Fitting a nanobody to a DUF4426 protein

How does a nanobody hold a surface where oily and aromatic side chains lie among charges and exposed backbone? Burying the oily groups pays, but polar groups stripped of water need new partners. That is the problem posed by our target, a DUF4426 domain-containing protein from Gammaproteobacteria.

Target sequence: MNPAPVTRKLAGVMLALVLCQFGQAEQSVEVGGYTVHYSVVPSTFLQPSVAARHNIVRANNRAVITIAARHERSMKPPSQISGSFTNLLSQKIALEFKQIVEGDARYFIAAFLYTSEEPLTFRIQLHLADGPKSVTFKQAVYAL

Starting nanobody: EVQLVESGGGLVQAGGSLRLSCVASGIDYSLFNMAWYRQPPGNERDWVATIYLLITRYADSVKGRFTVSRDNAKNTLYLQMNSLEPEDTATYYCWDKSRKIWGQGTLVTVSS

A model of the two together, with the target as the first chain:
Amino acid sequence: MNPAPVTRKLAGVMLALVLCQFGQAEQSVEVGGYTVHYSVVPSTFLQPSVAARHNIVRANNRAVITIAARHERSMKPPSQISGSFTNLLSQKIALEFKQIVEGDARYFIAAFLYTSEEPLTFRIQLHLADGPKSVTFKQAVYAL
Amino acid sequence: EVQLVESGGGLVQAGGSLRLSCVASGIDYSLFNMAWYRQPPGNERDWVATIYLLITRYADSVKGRFTVSRDNAKNTLYLQMNSLEPEDTATYYCWDKSRKIWGQGTLVTVSS
């Protein structure tokens, strides 16, 4: 009884489906009536003027996490954000957020050192209008 | 109710420049995830540029010639188009991806 070459065809189809899912997807989570938008990118992806204005070092071994939150019925941003990430070795790294205010928009940005494309687990505390909330998401620096 | 209104299109000679604007109106507006698309005559709508939080991305055909930016205080998205080519002729649309709304478009015609 010979296995049919069906497995090769199925593998090809699965690969194609995975590749089709890598479009520029919005990265967000919902919490407390807010949509929390986030990005985790190499610091070299920041607009040079933004990095310079806020004293963020753009270097190959540095990444930034940027967070902004929008409530569907109001523009009140979180009053405070804190957080950390863990790597695959369960080492916990605290994030030091600073605020960037542009008109009514408020962004929270933290820089951190990274050395690999491993997925990181981010845990973010947001102080929202109805109290503190937490979001958790997994993101590799390189995977946008 | 939220609306996007593009402006700044027109007729320009090849090699010229234009700056498009997209003004967002509505209560409690933010421009966290915005994009420009264009639809050449008789063709499908193509992605041009994206601004998401503090990063920007461009289609290969416009990279180095076009710059997307925003002014959150004015609720305005911009597209600076330099070194225009006849192939850039299209109706340009802004897109708010978070709210899933389109503007009505502004026509750009590049003559040779």

Every structure and binding outcome here is computed, with no measurement behind it. Numbering runs sequentially along each chain rather than following an antibody scheme. All swaps are in the binder, and each design is built on and compared with the best so far, called the reference.

Does S to G at position 30 make a stronger or weaker binder? Prediction: stronger, so it becomes the reference. In CDR1, serine grazes target R70, whereas glycine grazes target A105 in a shifted pose. Contacts explain little; glycine's backbone freedom may help.

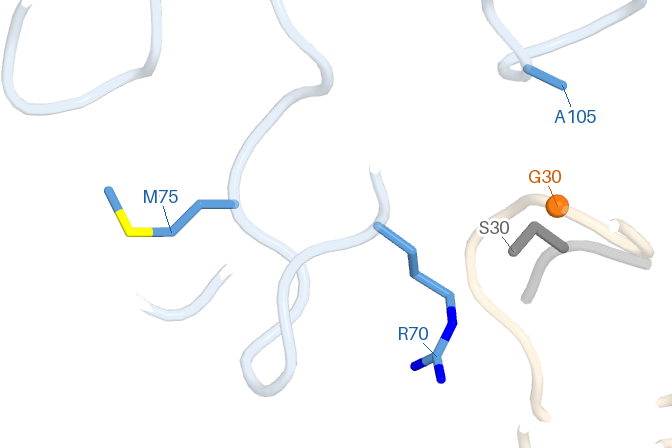
S to G at position 30 near target R70, M75 and A105, with the old side chain gray, the new orange and target residues blue. The close-ups each come from a single predicted structure, whose polar contacts are dashed; the text goes by what most predictions agree on, which may be fewer bonds.

Where does L to V at position 53 rank? Prediction: far below the reference. This CDR2 leucine rests against target H37, Y38, T66 and Y107. Valine gains target A68 but loses H37 and Y38, suggesting that reach matters.

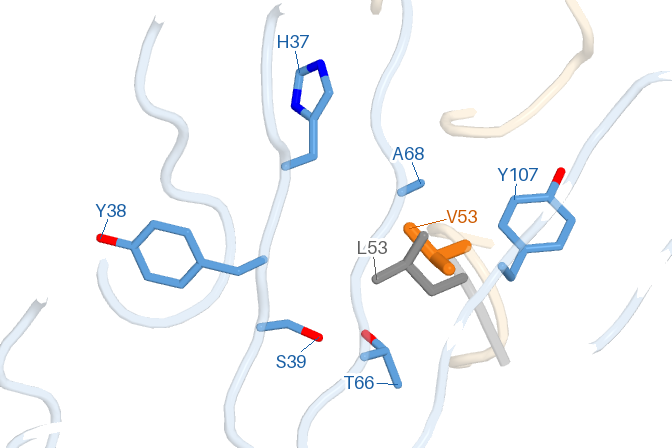
L to V at position 53, with target H37, Y38, T66 and Y107.

Would skipping I to R at position 55 mean missing a better binder? Prediction: no, binding declines. In CDR2, isoleucine meets target V41 and F45, while arginine keeps only V41. A charge probably suits this oily patch poorly.

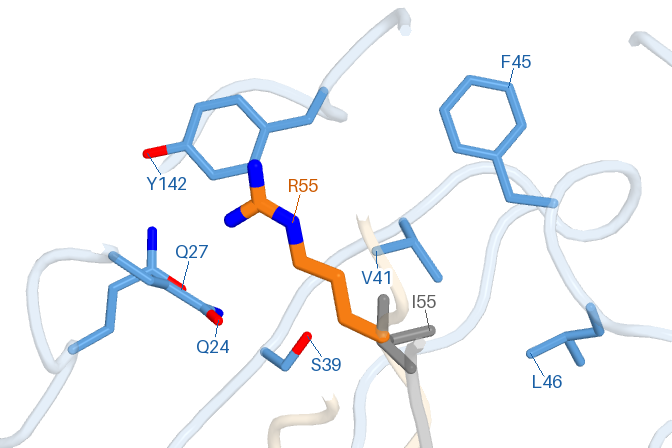
I to R at position 55, with target V41 and F45.

How does I to T at position 55 change binding? Prediction: it erodes binding. Threonine retains target V41 and F45 and adds L46. The shifted pose gains backbone hydrogen bonds but breaks binder D28's bond to target S74. Threonine's polarity may offset the gains.

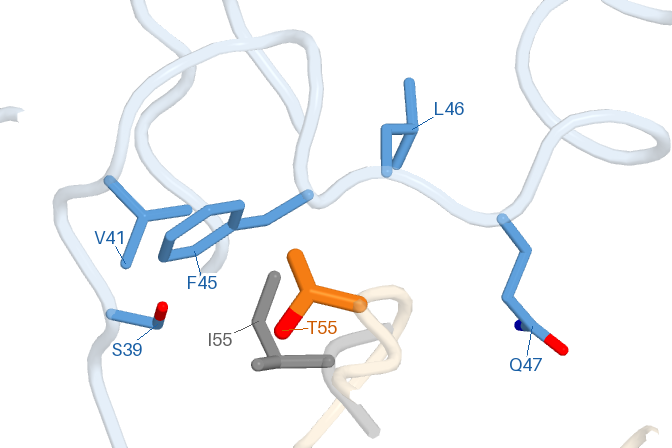
I to T at position 55, with target V41, F45 and L46.

Does F to N at position 32 gain or lose affinity? Prediction: it loses affinity. The CDR1 ring lies against target A68, R70, A105 and Y107; asparagine only brushes R70. The pose shifts and binder L31 moves in, apparently without making up for the ring.

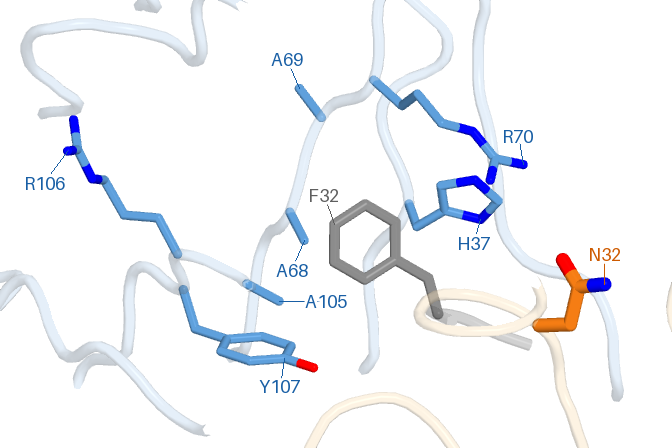
F to N at position 32, with target A68, R70 and Y107.

Would you call the design with I to L at position 55 stronger or weaker? Prediction: stronger, and the swap is carried forward. Leucine keeps target V41 and releases F45, while binder S98 gains a backbone hydrogen bond to target R70. Different branching may seat the binder better.

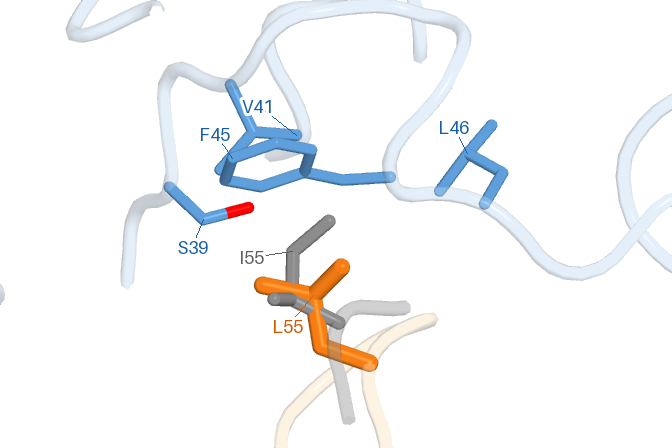
I to L at position 55, with target V41 and F45.

How should N to D at position 33 be ranked? Prediction: far below the reference. This CDR1 asparagine has no steady partner. Aspartate forms a salt bridge with target R53, but in a different pose, so the charge may disturb the original arrangement.

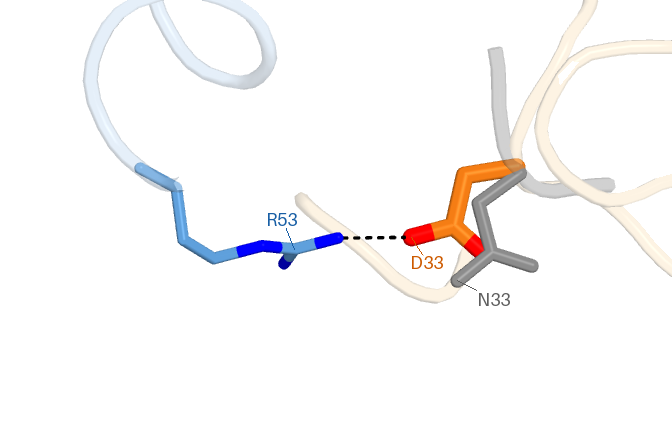
N to D at position 33 near target R53, with the old binder laid onto the new pose.

Would we miss a better binder by omitting Y to F at position 29 plus N to D at position 33? Prediction: no, binding falls sharply. In CDR1, Y29 covers target S74 through P77 and D104. In a different pose, F29 meets target F45 through P48, and the previously unpartnered position 33 makes a backbone hydrogen bond to target Q47. D33 alone also changes the pose, so F29's effect is unclear.

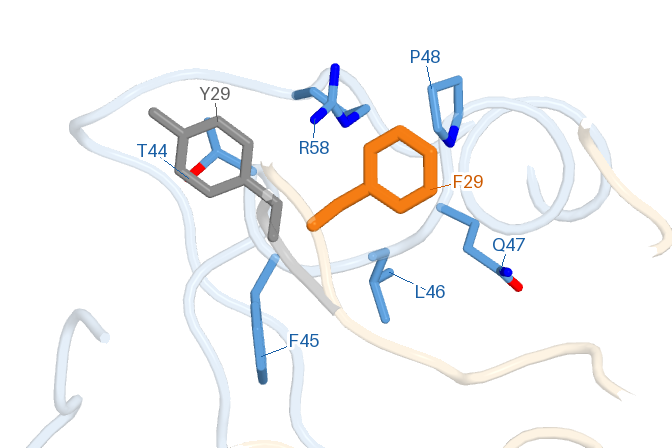
Y to F at position 29 near target F45 through P48, with the old binder laid onto the new pose.

What do Y to F at position 52 and L to T at position 55 do together? Prediction: they greatly erode binding. In CDR2, F52 still packs but lacks tyrosine's hydrogen bonds to the backbone of target Q27 and Y38. T55 adds target F45 and L46 to V41, while binder Y29 loses target S74 through K76. Either swap could contribute.

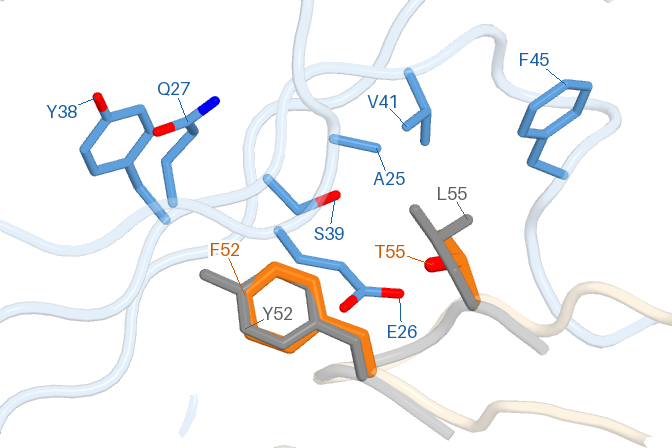
Y to F at position 52 and L to T at position 55, with target Q27, Y38 and V41.

Is affinity gained or lost with D to G at position 28 and T to P at position 56? Prediction: lost. In CDR1, glycine gives up aspartate's hydrogen bond to target S74, and binder Y29 loses target D104. In CDR2, proline skims target Q47, as threonine does. Either swap might alter its loop's shape.

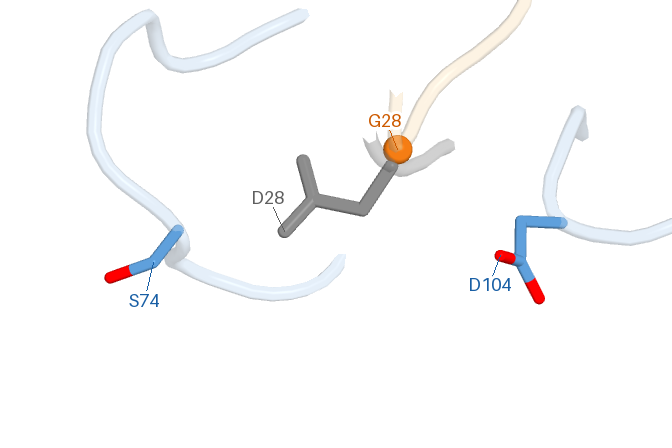
D to G at position 28, with target S74 and D104.

Is the binder stronger or weaker with L to H at position 55? Prediction: much weaker. Histidine keeps target V41 and adds F45 and a hydrogen bond to S39. However, the pose shifts, and binder D28 and Y29 lose packing against target S74, perhaps outweighing the local gains.

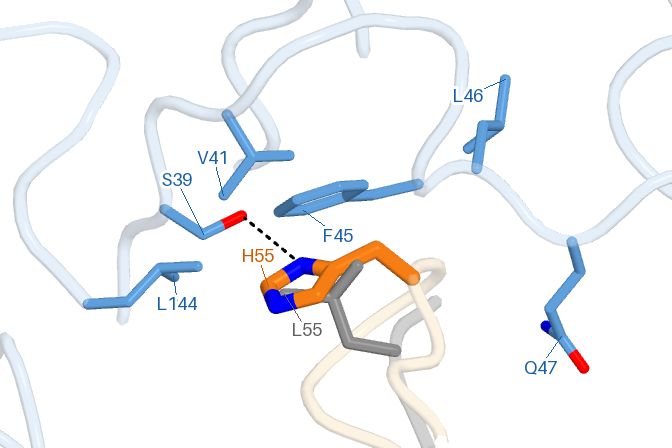
L to H at position 55, with target S39, V41 and F45.

Where would you place D to G at position 28 with Y to F at position 52? Prediction: about level with the reference. Both positions lose their hydrogen bonds, but F52 adds target A25, E26 and S39 to its packing, which may compensate. Tyrosine's hydroxyl seems dispensable in this pairing.

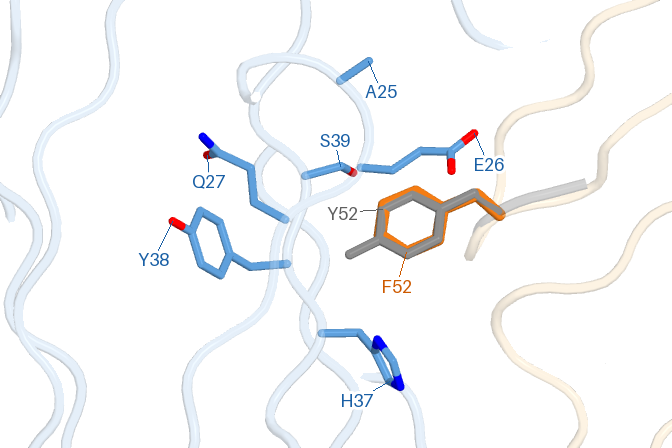
Y to F at position 52, with target A25, E26, Y38 and S39.

Would dropping Y to W at position 52 cost us a better binder? Prediction: no, binding declines steeply. Tryptophan loses target H37 and tyrosine's bonds to the target backbone, though it gains A25, E26 and S39. Its bulk may drive the accompanying pose shift, which takes binder Y29 off target S74 and M75.

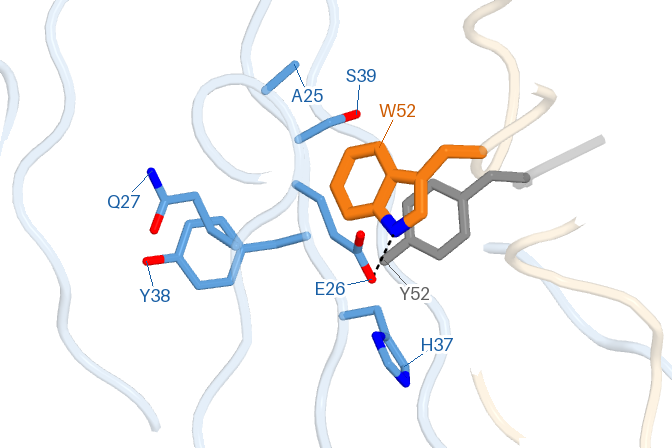
Y to W at position 52, with target E26, H37 and Y38.

How does L to T at position 54 affect binding? Prediction: it weakens it greatly. This CDR2 leucine presses against target V50 and T66, which threonine scarcely reaches. A shorter, more polar side chain probably leaves the patch underfilled.

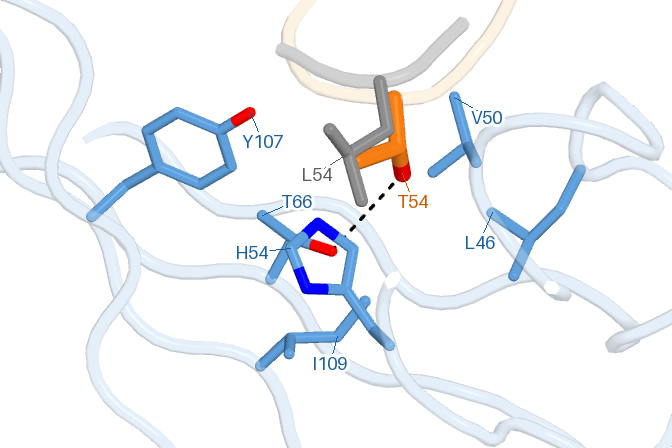
L to T at position 54, with target L46, V50 and T66.

Does affinity rise or fall with D to V at position 28 plus N to D at position 33? Prediction: it rises, giving a new reference. Valine gives up the bond to target S74 and grazes R70, while binder I27 settles against target S74. Position 33, previously unpartnered, now sits near the like charge of target E26. Since D33 alone fares badly, removing D28's negative charge may make another tolerable, but V28 is untested alone.

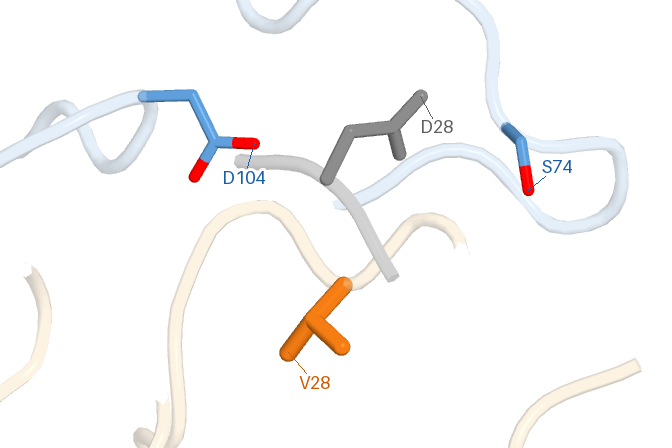
D to V at position 28, with target S74 and D104.

Do Y to K at position 52 and R to W at position 99 give a stronger or weaker binder? Prediction: weaker. Lysine keeps the bonds to the target backbone but loses the ring's packing. In CDR3, W99 retains contact with target R70 without arginine's like charge. Lost packing is a plausible cause, though neither swap is isolated.

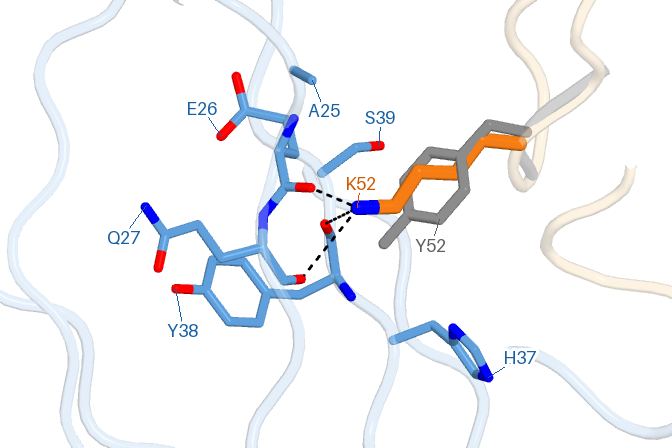
Y to K at position 52, with target Q27, H37 and Y38.

How does K to F at position 97 rank? Prediction: below the reference. This CDR3 lysine lightly touches target L19 and E26; phenylalanine finds no lasting partner, and the pose shifts. Such sparse contacts leave the cause uncertain.

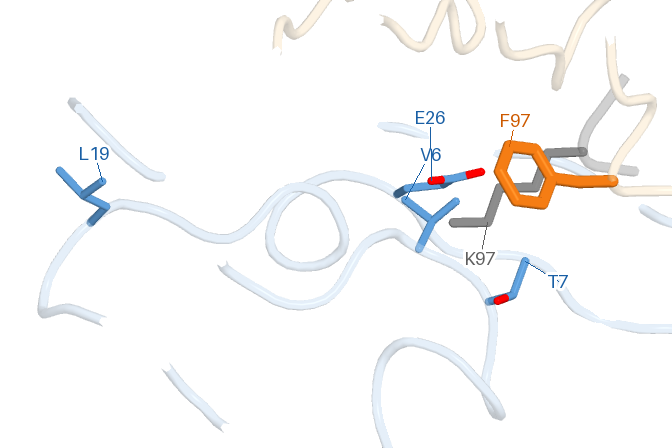
K to F at position 97, with target L19 and E26.

Would leaving out T to R at position 56 with R to Y at position 57 forfeit a better binder? Prediction: no, it binds about the same, and the reference stays. Position 56 still skims target Q47, now also V50, and position 57 goes from no steady contact to brushing target Q24. Both CDR2 positions appear peripheral.

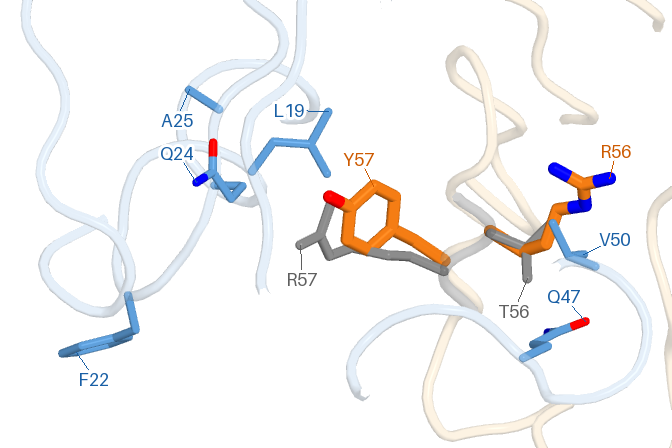
T to R at position 56 and R to Y at position 57, with target Q24, Q47 and V50.

The best design carries D to V at position 28, S to G at position 30, N to D at position 33 and I to L at position 55. It is predicted to bind far better than the start, with a confidently modelled interface.

Final sequence: EVQLVESGGGLVQAGGSLRLSCVASGIVYGLFDMAWYRQPPGNERDWVATIYLLLTRYADSVKGRFTVSRDNAKNTLYLQMNSLEPEDTATYYCWDKSRKIWGQGTLVTVSS

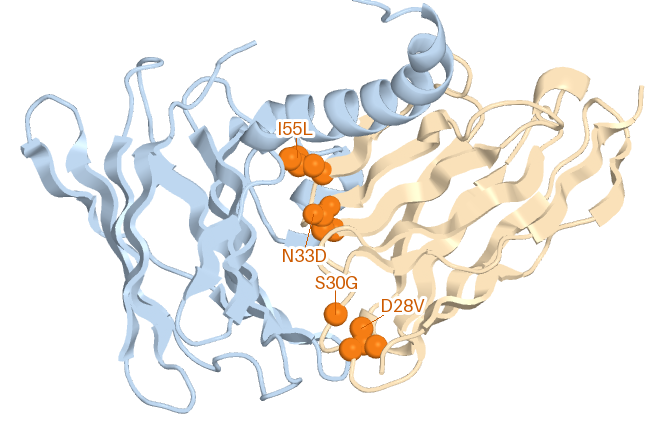
The final complex, with the target pale blue, the binder pale orange and side chains that differ from the start as orange spheres.

So what does this target want? The predictions favor a largely hydrophobic CDR2. Binder position 52 suits a ring of tyrosine or phenylalanine size against target H37 through S39. Leucine is preferred at 53 for target H37, Y38 and T66, at 54 for target L46, V50 and H54, and at 55 for target V41.

In CDR1, they favor F32 against target A68 and Y107, glycine at 30, and V28 paired with D33. Binder Y29 lies along target S74 through P77, a contact that several weaker designs loosen. Framework N72 and CDR3 S98 add hydrogen bonds to target E102 and R70, respectively, though neither is tested by a swap.

The predictions argue against shortening binder positions 53 or 54, putting polar or charged groups at 55, using tryptophan at 52, removing the ring at 32, placing phenylalanine at 97, and introducing D33 while D28 remains.